The target is the glycine cleavage system protein GcvH from Christensenella.

Target sequence: MNAPENLRYTQTHEWIAFTQDGKAKIGITDYAQQVLGDVVYVSLPHSGEEYKKGDIFADVESVKTEAEIYMPMDGKILTANMALVEQPQRVNEDAYGSWLVEVRGLKDEGLLGAAEYEKFVEALSTNG

Starting antibody Fv, numbered sequentially along each chain: VH: DVQLVESGGGLVQPGGSRKLSCSASGFTVSSYKMHWVRQAPEKGLEWVAYISKGSDLTYYADTVKGRFTISRDDPKNTLFLQMTSLRSEDTAMYYCVRGSRSRRSNFIGFWGQGTTLTVSS VL: DIVMTQATSSVPVTPGESVSISCRSSKSLLNLQRINKLYWFLQRPGQSPQLLIYRASNRLSGVPDRFSGSGSGTAFTLTISRLEAEDVGVYYCMQDLERPLTFGAGTKLELK

All structures and binding effects here are computed, not measured.

Is it true that heavy-chain S52N + S105A would leave predicted binding unaffected? Ser52 grazes target Tyr41 and Glu61, and Ser105 has no steady contact.

Prediction: No, binding would rise, making this the running best. Asn52 still only grazes those residues and Ala105 brushes target Ile56, so their contacts hardly explain the gain.

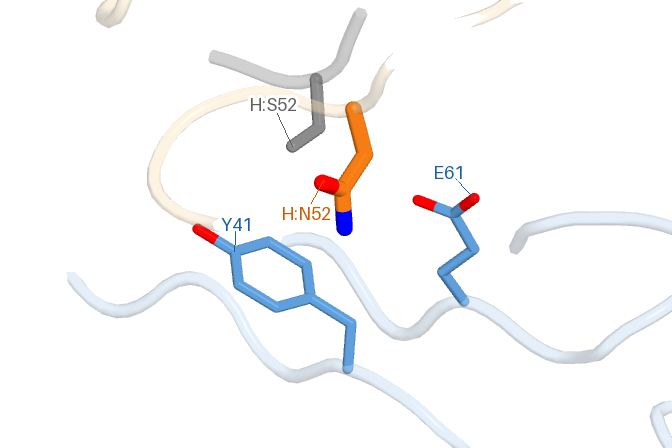
Heavy-chain S52N near target Tyr41 and Glu61, with the old side chain gray, the new one orange and target residues blue. Each close-up shows one of several predicted models, with close polar atoms joined by dashes; the text counts only contacts that most of the models share.

Is the binder predicted to bind better with heavy-chain N52S + light-chain Q33R? Asn52 sits at the edge of contact, while Gln33 lies against target Thr12 and Tyr70 and hydrogen-bonds to the Glu68 backbone.

Prediction: No, worse. Arg33 keeps the packing but loses the hydrogen bond. Heavy-chain CDR3 also loses contacts, so the cause is uncertain.

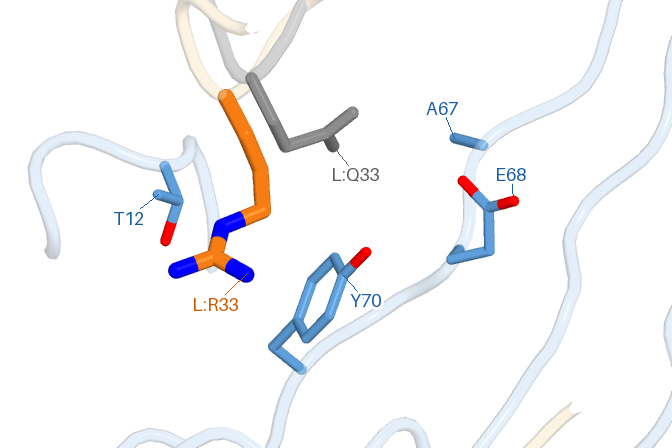
Light-chain Q33R with target Thr12, Glu68 and Tyr70.

How does heavy-chain R104K + light-chain Q33D look for modelled binding? Arg104 contacts the target's Lys53–Gly54 backbone and pairs with Asp55, and Gln33 bonds to the Glu68 backbone.

Prediction: Unremarkable, with binding about the same, so neither is kept. Lys104 only brushes target Ile56. Asp33 comes near the like-charged Glu68 but hydrogen-bonds to Tyr70, perhaps compensating.

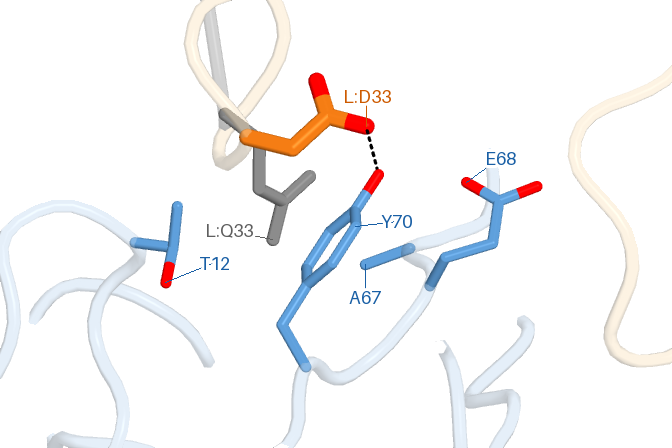
Light-chain Q33D with target Thr12, Glu68 and Tyr70.

What consequence does heavy-chain S55P + light-chain R99H have for computed binding? Ser55 rests on target Tyr41. Arg99, in CDR3, forms a salt bridge with target Glu61 and hydrogen-bonds to the backbone of Ser62, Val63 and Lys64.

Prediction: Binding becomes weaker. Pro55 still meets Tyr41, but His99 keeps only the backbone bond to Lys64. Histidine, shorter and mostly neutral, probably cannot replace arginine's network.

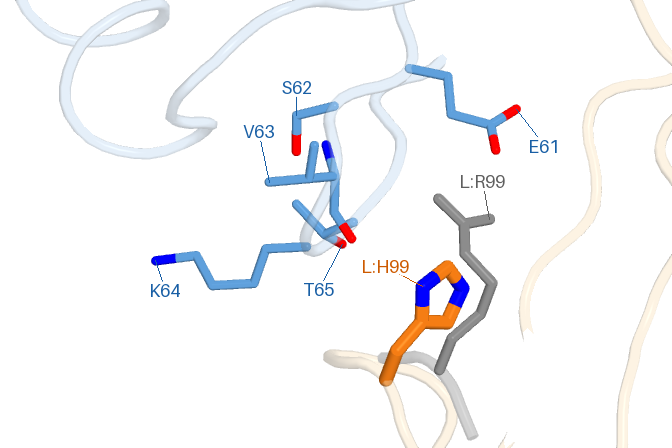
Light-chain R99H with target Glu61 through Thr65.

Is heavy-chain S55F + R103L expected to render the binder less effective? Ser55 touches target Tyr41, while Arg103, in CDR3, pairs with target Asp55 and bonds to the Glu50 and Ile56 backbones.

Prediction: Yes, less effective. Phe55 stays on Tyr41, but Leu103 trades all those links for contact with target Phe57. A hydrophobic residue may suit this acidic patch poorly.

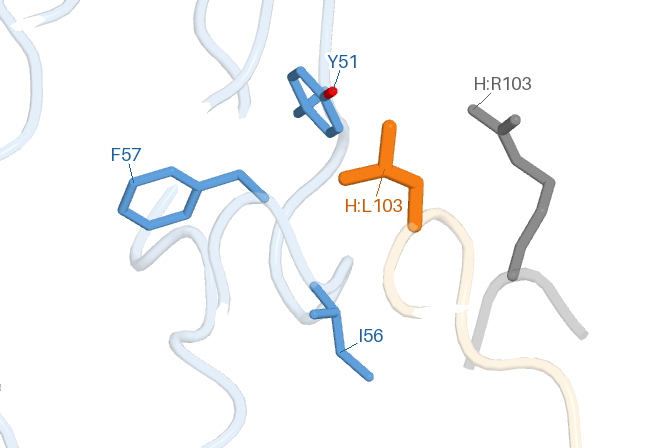
Heavy-chain R103L with target Tyr51, Ile56 and Phe57, the old binder overlaid on the new pose.

Is it true that light-chain E98L + R99S would leave predicted binding unaffected? Glu98 pairs with target Lys64, and Arg99 holds Glu61 and the loop after it.

Prediction: No, binding would drop sharply. Leu98 lies against target Lys64 and Thr65, and Ser99 keeps only its backbone bond to Lys64. Losing neighboring salt bridges along with arginine's hydrogen bonds is the likely cost.

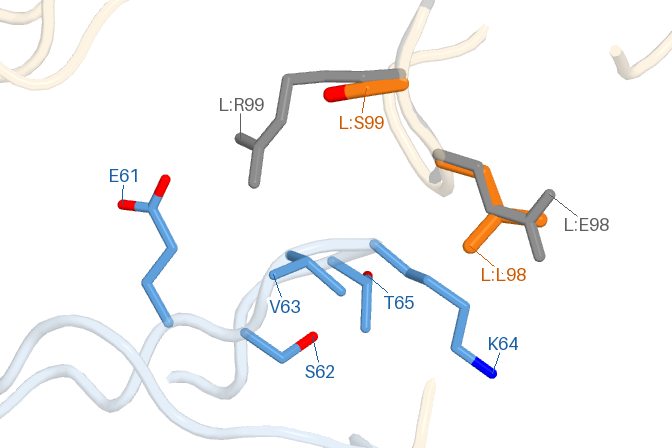
Light-chain E98L + R99S with target Glu61 through Thr65.

Is the binder predicted to bind better with light-chain L32F + K37R? In CDR1, Leu32 nestles against target His13, Ala32 and Val35, and Lys37 pairs with target Glu68.

Prediction: Yes, better, and both join the running best. Phe32 also reaches target Tyr31, Leu36 and Ala67, and its backbone bonds to His13. Arg37 preserves the salt bridge. The ring plausibly fills this largely hydrophobic patch more fully, though neither substitution is tested alone.

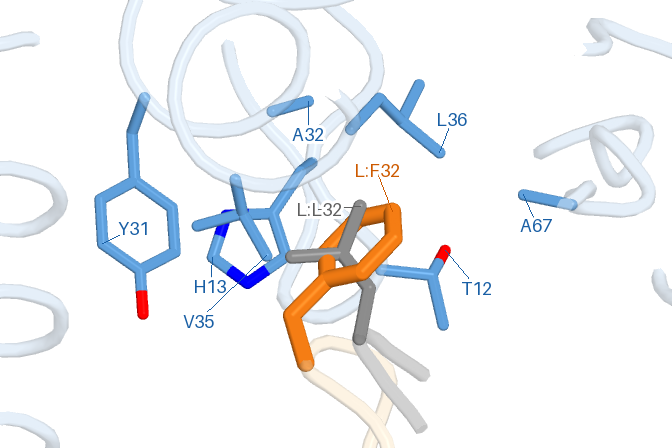
Light-chain L32F with target His13, Tyr31, Ala32, Val35, Leu36 and Ala67.

How does heavy-chain N52S + light-chain L97F look for modelled binding? Asn52 now touches target Tyr41 and hydrogen-bonds to Glu61, while Leu97 bonds through its backbone to target Thr65.

Prediction: Unremarkable, with little change, so the running best stands. Ser52 loses the Glu61 bond, which appears dispensable. Phe97 keeps the Thr65 bond, which needs no particular side chain.

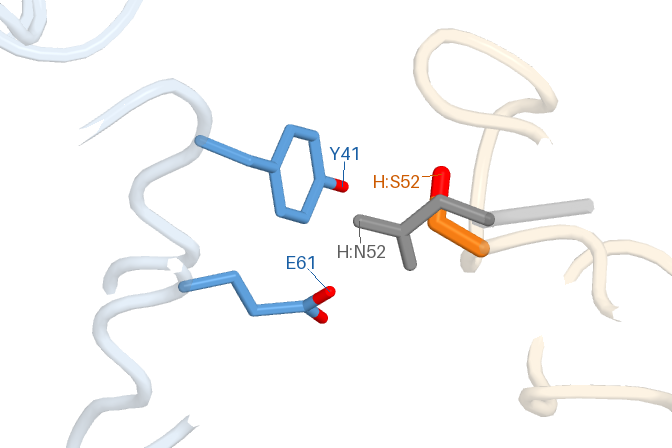
Heavy-chain N52S with target Tyr41 and Glu61.

What consequence does heavy-chain S55E + light-chain R37E have for computed binding? Ser55 skims target Tyr41, and Arg37 pairs with target Glu68.

Prediction: Binding becomes much weaker. Neither glutamate finds a steady contact, and heavy-chain Arg101 and Arg103 lose salt bridges too. Reversing the charge opposite Glu68 probably replaces attraction with repulsion.

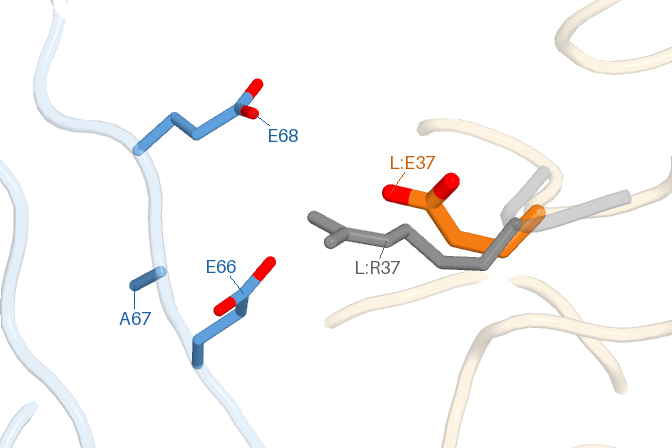
Light-chain R37E with target Glu66, Ala67 and Glu68.

Is heavy-chain K53I + R103E expected to render the binder less effective? Lys53 makes a backbone hydrogen bond with target Tyr41, and Arg103 engages target Asp55 and the Ile56 backbone.

Prediction: Yes, less effective. Ile53 merely leans on Tyr41. Glu103 leaves both partners, gaining a backbone bond with target Tyr51 but landing near Glu49. Like charges may contribute to the loss.

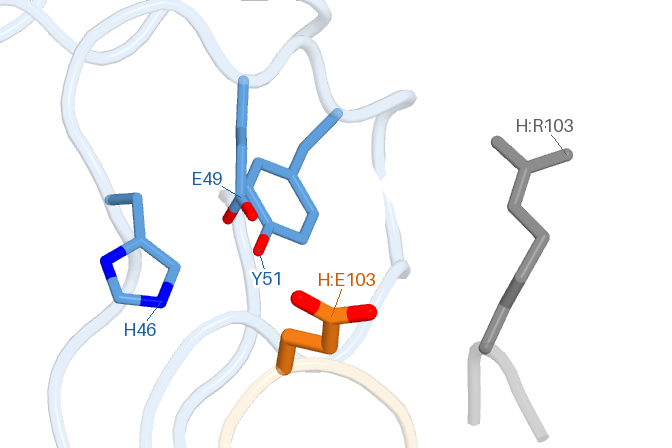
Heavy-chain R103E with target His46, Glu49 and Tyr51, the old binder overlaid on the new pose.

Is it true that heavy-chain Y50F + S55L would leave predicted binding unaffected? In CDR2, Tyr50 touches and hydrogen-bonds to target Glu61, and Ser55 skims target Tyr41.

Prediction: Yes, essentially unaffected, and neither is kept. Phe50, lacking the hydroxyl, loses the bond, while Leu55 settles against Tyr41. Either the bond matters little or the new packing offsets it.

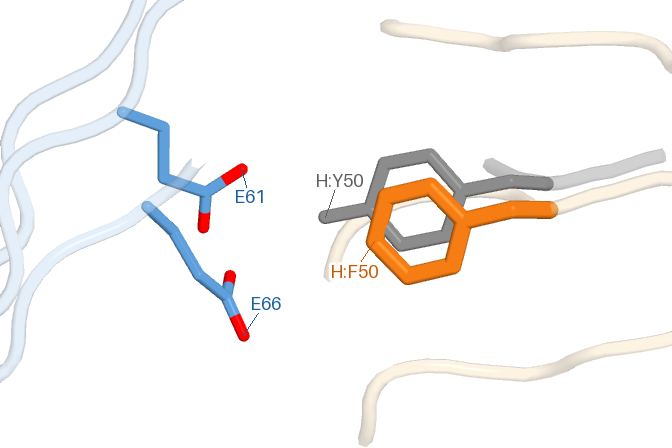
Heavy-chain Y50F with target Glu61 and Glu66.

Is the binder predicted to bind better with heavy-chain S55A + S102F and light-chain L97I + R99K? Ser55 and Ser102 graze target Tyr41 and Ile56 respectively, Leu97 bonds to Thr65, and Arg99 grips Glu61 through Lys64.

Prediction: No, worse. Ala55 loses contact, Ile97 keeps its bond, and Phe102 spreads over target Ser43–Pro45 and Ile56–Ala58. Lys99 retains only the backbone bond to Lys64, suggesting that charge alone cannot replace arginine's branched hydrogen-bond donors.

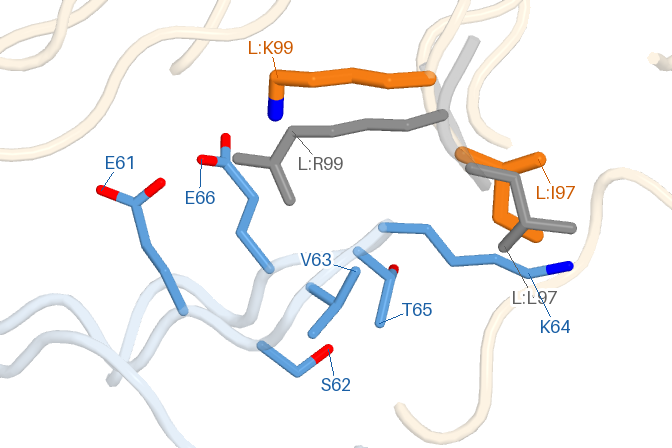
Light-chain L97I + R99K with target Glu61 through Glu66.

How does heavy-chain N52S + A105S + N106S with light-chain F32I look for modelled binding? Asn52 contacts target Tyr41 and Glu61, Ala105 brushes Ile56, Asn106 bonds to Asp59 and Glu68, and Phe32 covers the patch around Val35.

Prediction: Poor; binding deteriorates greatly. Ser52 loses contact, Ser105 still brushes Ile56, Ser106 bonds only to Glu68, and Ile32 misses Tyr31 and Ala67. Losing the ring is a plausible cause, though the substitutions cannot be separated.

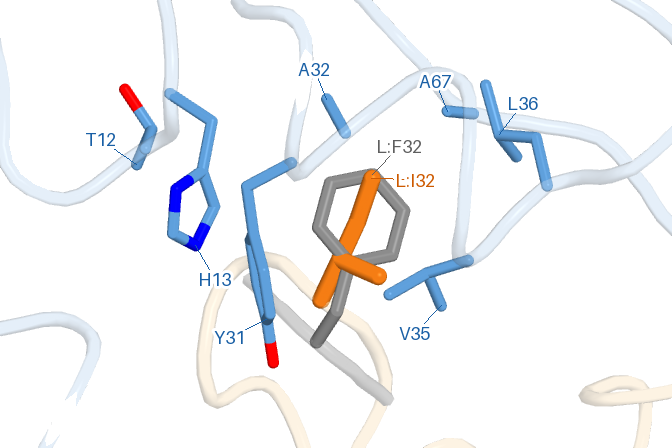
Light-chain F32I with target His13, Tyr31, Ala32, Val35, Leu36 and Ala67.

What consequence does heavy-chain N52S + R101E + N106E + F107Y have for computed binding? Asn52 contacts target Tyr41 and Glu61, Arg101 touches Ile56 and pairs with Asp59, and Asn106 bonds to Asp59 and Glu68. Phe107 has no steady contact.

Prediction: Next to none, so the running best stays. Ser52 and Glu106 keep only packing, on Tyr41 and Glu68 respectively, and Glu101 and Tyr107 make no lasting contact. Heavy-chain Lys33 takes over the Asp59 salt bridge, which may explain why added acids are tolerated here.

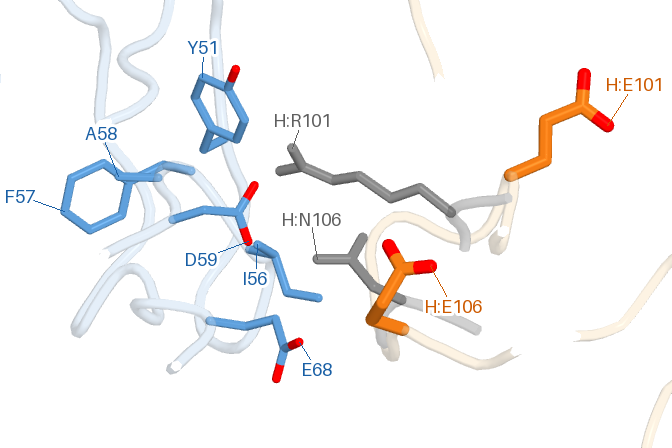
Heavy-chain R101E + N106E with target Ile56, Asp59 and Glu68.

Is heavy-chain N106F + light-chain L97F expected to render the binder less effective? Asn106 hydrogen-bonds to target Asp59 and Glu68, and the Leu97 backbone to target Thr65.

Prediction: No, about equally effective, and the pair is set aside. Phe97 keeps its bond, while Phe106 lies across target Ile56, Asp59 and Glu68. Packing may stand in for the lost hydrogen bonds.

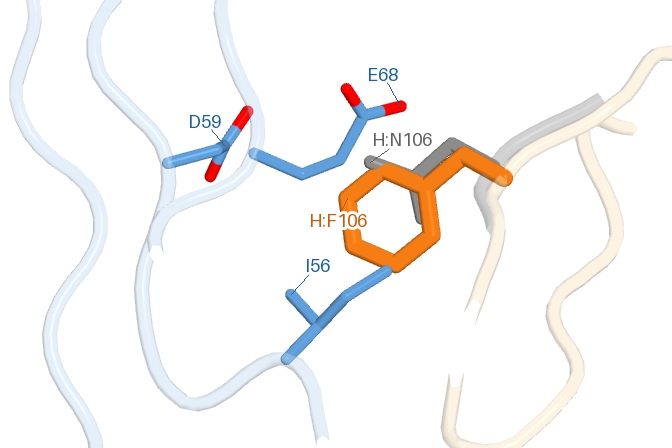
Heavy-chain N106F with target Ile56, Asp59 and Glu68.

Is it true that heavy-chain D56A + S102N + R103K with light-chain L97F would leave predicted binding unaffected? Asp56 has no steady contact, Ser102 grazes target Ile56, Arg103 engages target Asp55 and Ile56, and Leu97 bonds to Thr65.

Prediction: No, binding would rise, and all four enter the running best. Lys103 loses the salt bridge but keeps the Asp55 packing and Ile56 backbone bond, and the other three positions contact the target as before. The contacts do not explain the gain, though removing an acid near an acidic surface might help.

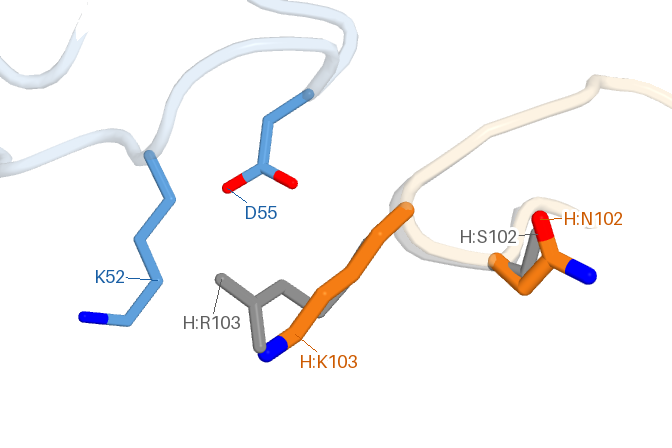
Heavy-chain S102N + R103K with target Lys52 and Asp55.

Is the binder predicted to bind better with heavy-chain L57E + light-chain R37F? Leu57, in CDR2, rests on target Val40 and Tyr41, and Arg37 pairs with target Glu68.

Prediction: No, far worse. Glu57 only grazes that hydrophobic pair, and Phe37 just brushes target Glu66. Each position probably loses the chemistry its partners suit.

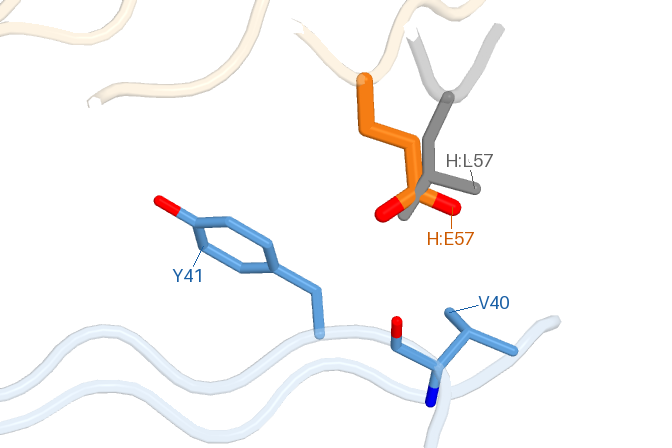
Heavy-chain L57E with target Val40 and Tyr41.

The best design overall carries heavy-chain S52N + D56A + S102N + R103K + S105A and light-chain L32F + K37R + L97F. It is predicted to bind far better than the start, with a confidently modelled interface.

Its sequence: VH: DVQLVESGGGLVQPGGSRKLSCSASGFTVSSYKMHWVRQAPEKGLEWVAYINKGSALTYYADTVKGRFTISRDDPKNTLFLQMTSLRSEDTAMYYCVRGSRNKRANFIGFWGQGTTLTVSS VL: DIVMTQATSSVPVTPGESVSISCRSSKSLLNFQRINRLYWFLQRPGQSPQLLIYRASNRLSGVPDRFSGSGSGTAFTLTISRLEAEDVGVYYCMQDFERPLTFGAGTKLELK

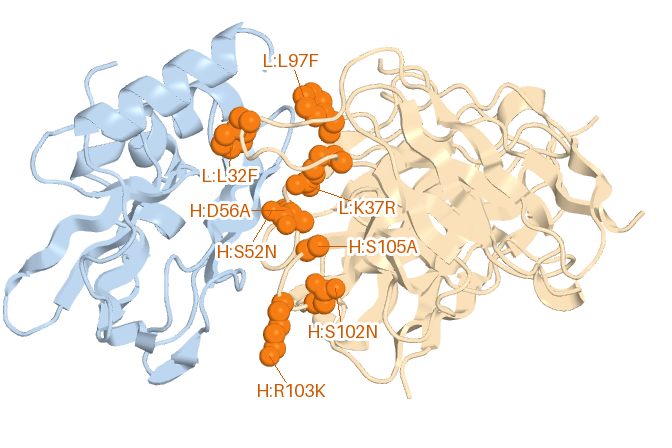
The final complex, with the target pale blue, the binder pale orange and side chains that differ from the start as orange spheres.

The predictions favor well-placed positive charges against this target's acidic face, supported by hydrophobic packing, although every inference rests on combined substitutions. On the light chain, they favor arginine at 99 for target Glu61 and the adjoining backbone, a basic residue at 37 for target Glu68, and phenylalanine at 32 for the patch around target Tyr31, Val35 and Leu36. On the heavy chain, they favor leucine at 57 against target Val40 and Tyr41, and lysine or arginine at 103 beside target Asp55, with its backbone bonded to Ile56.

Heavy-chain positions 50, 101 and 106 and light-chain position 97 appear more forgiving. The modelled outcomes argue against replacing light-chain Arg99, even with lysine, against shrinking light-chain Phe32, and against acidic or hydrophobic residues at light-chain 37 or heavy-chain 103. They also discourage an acid at heavy-chain 57.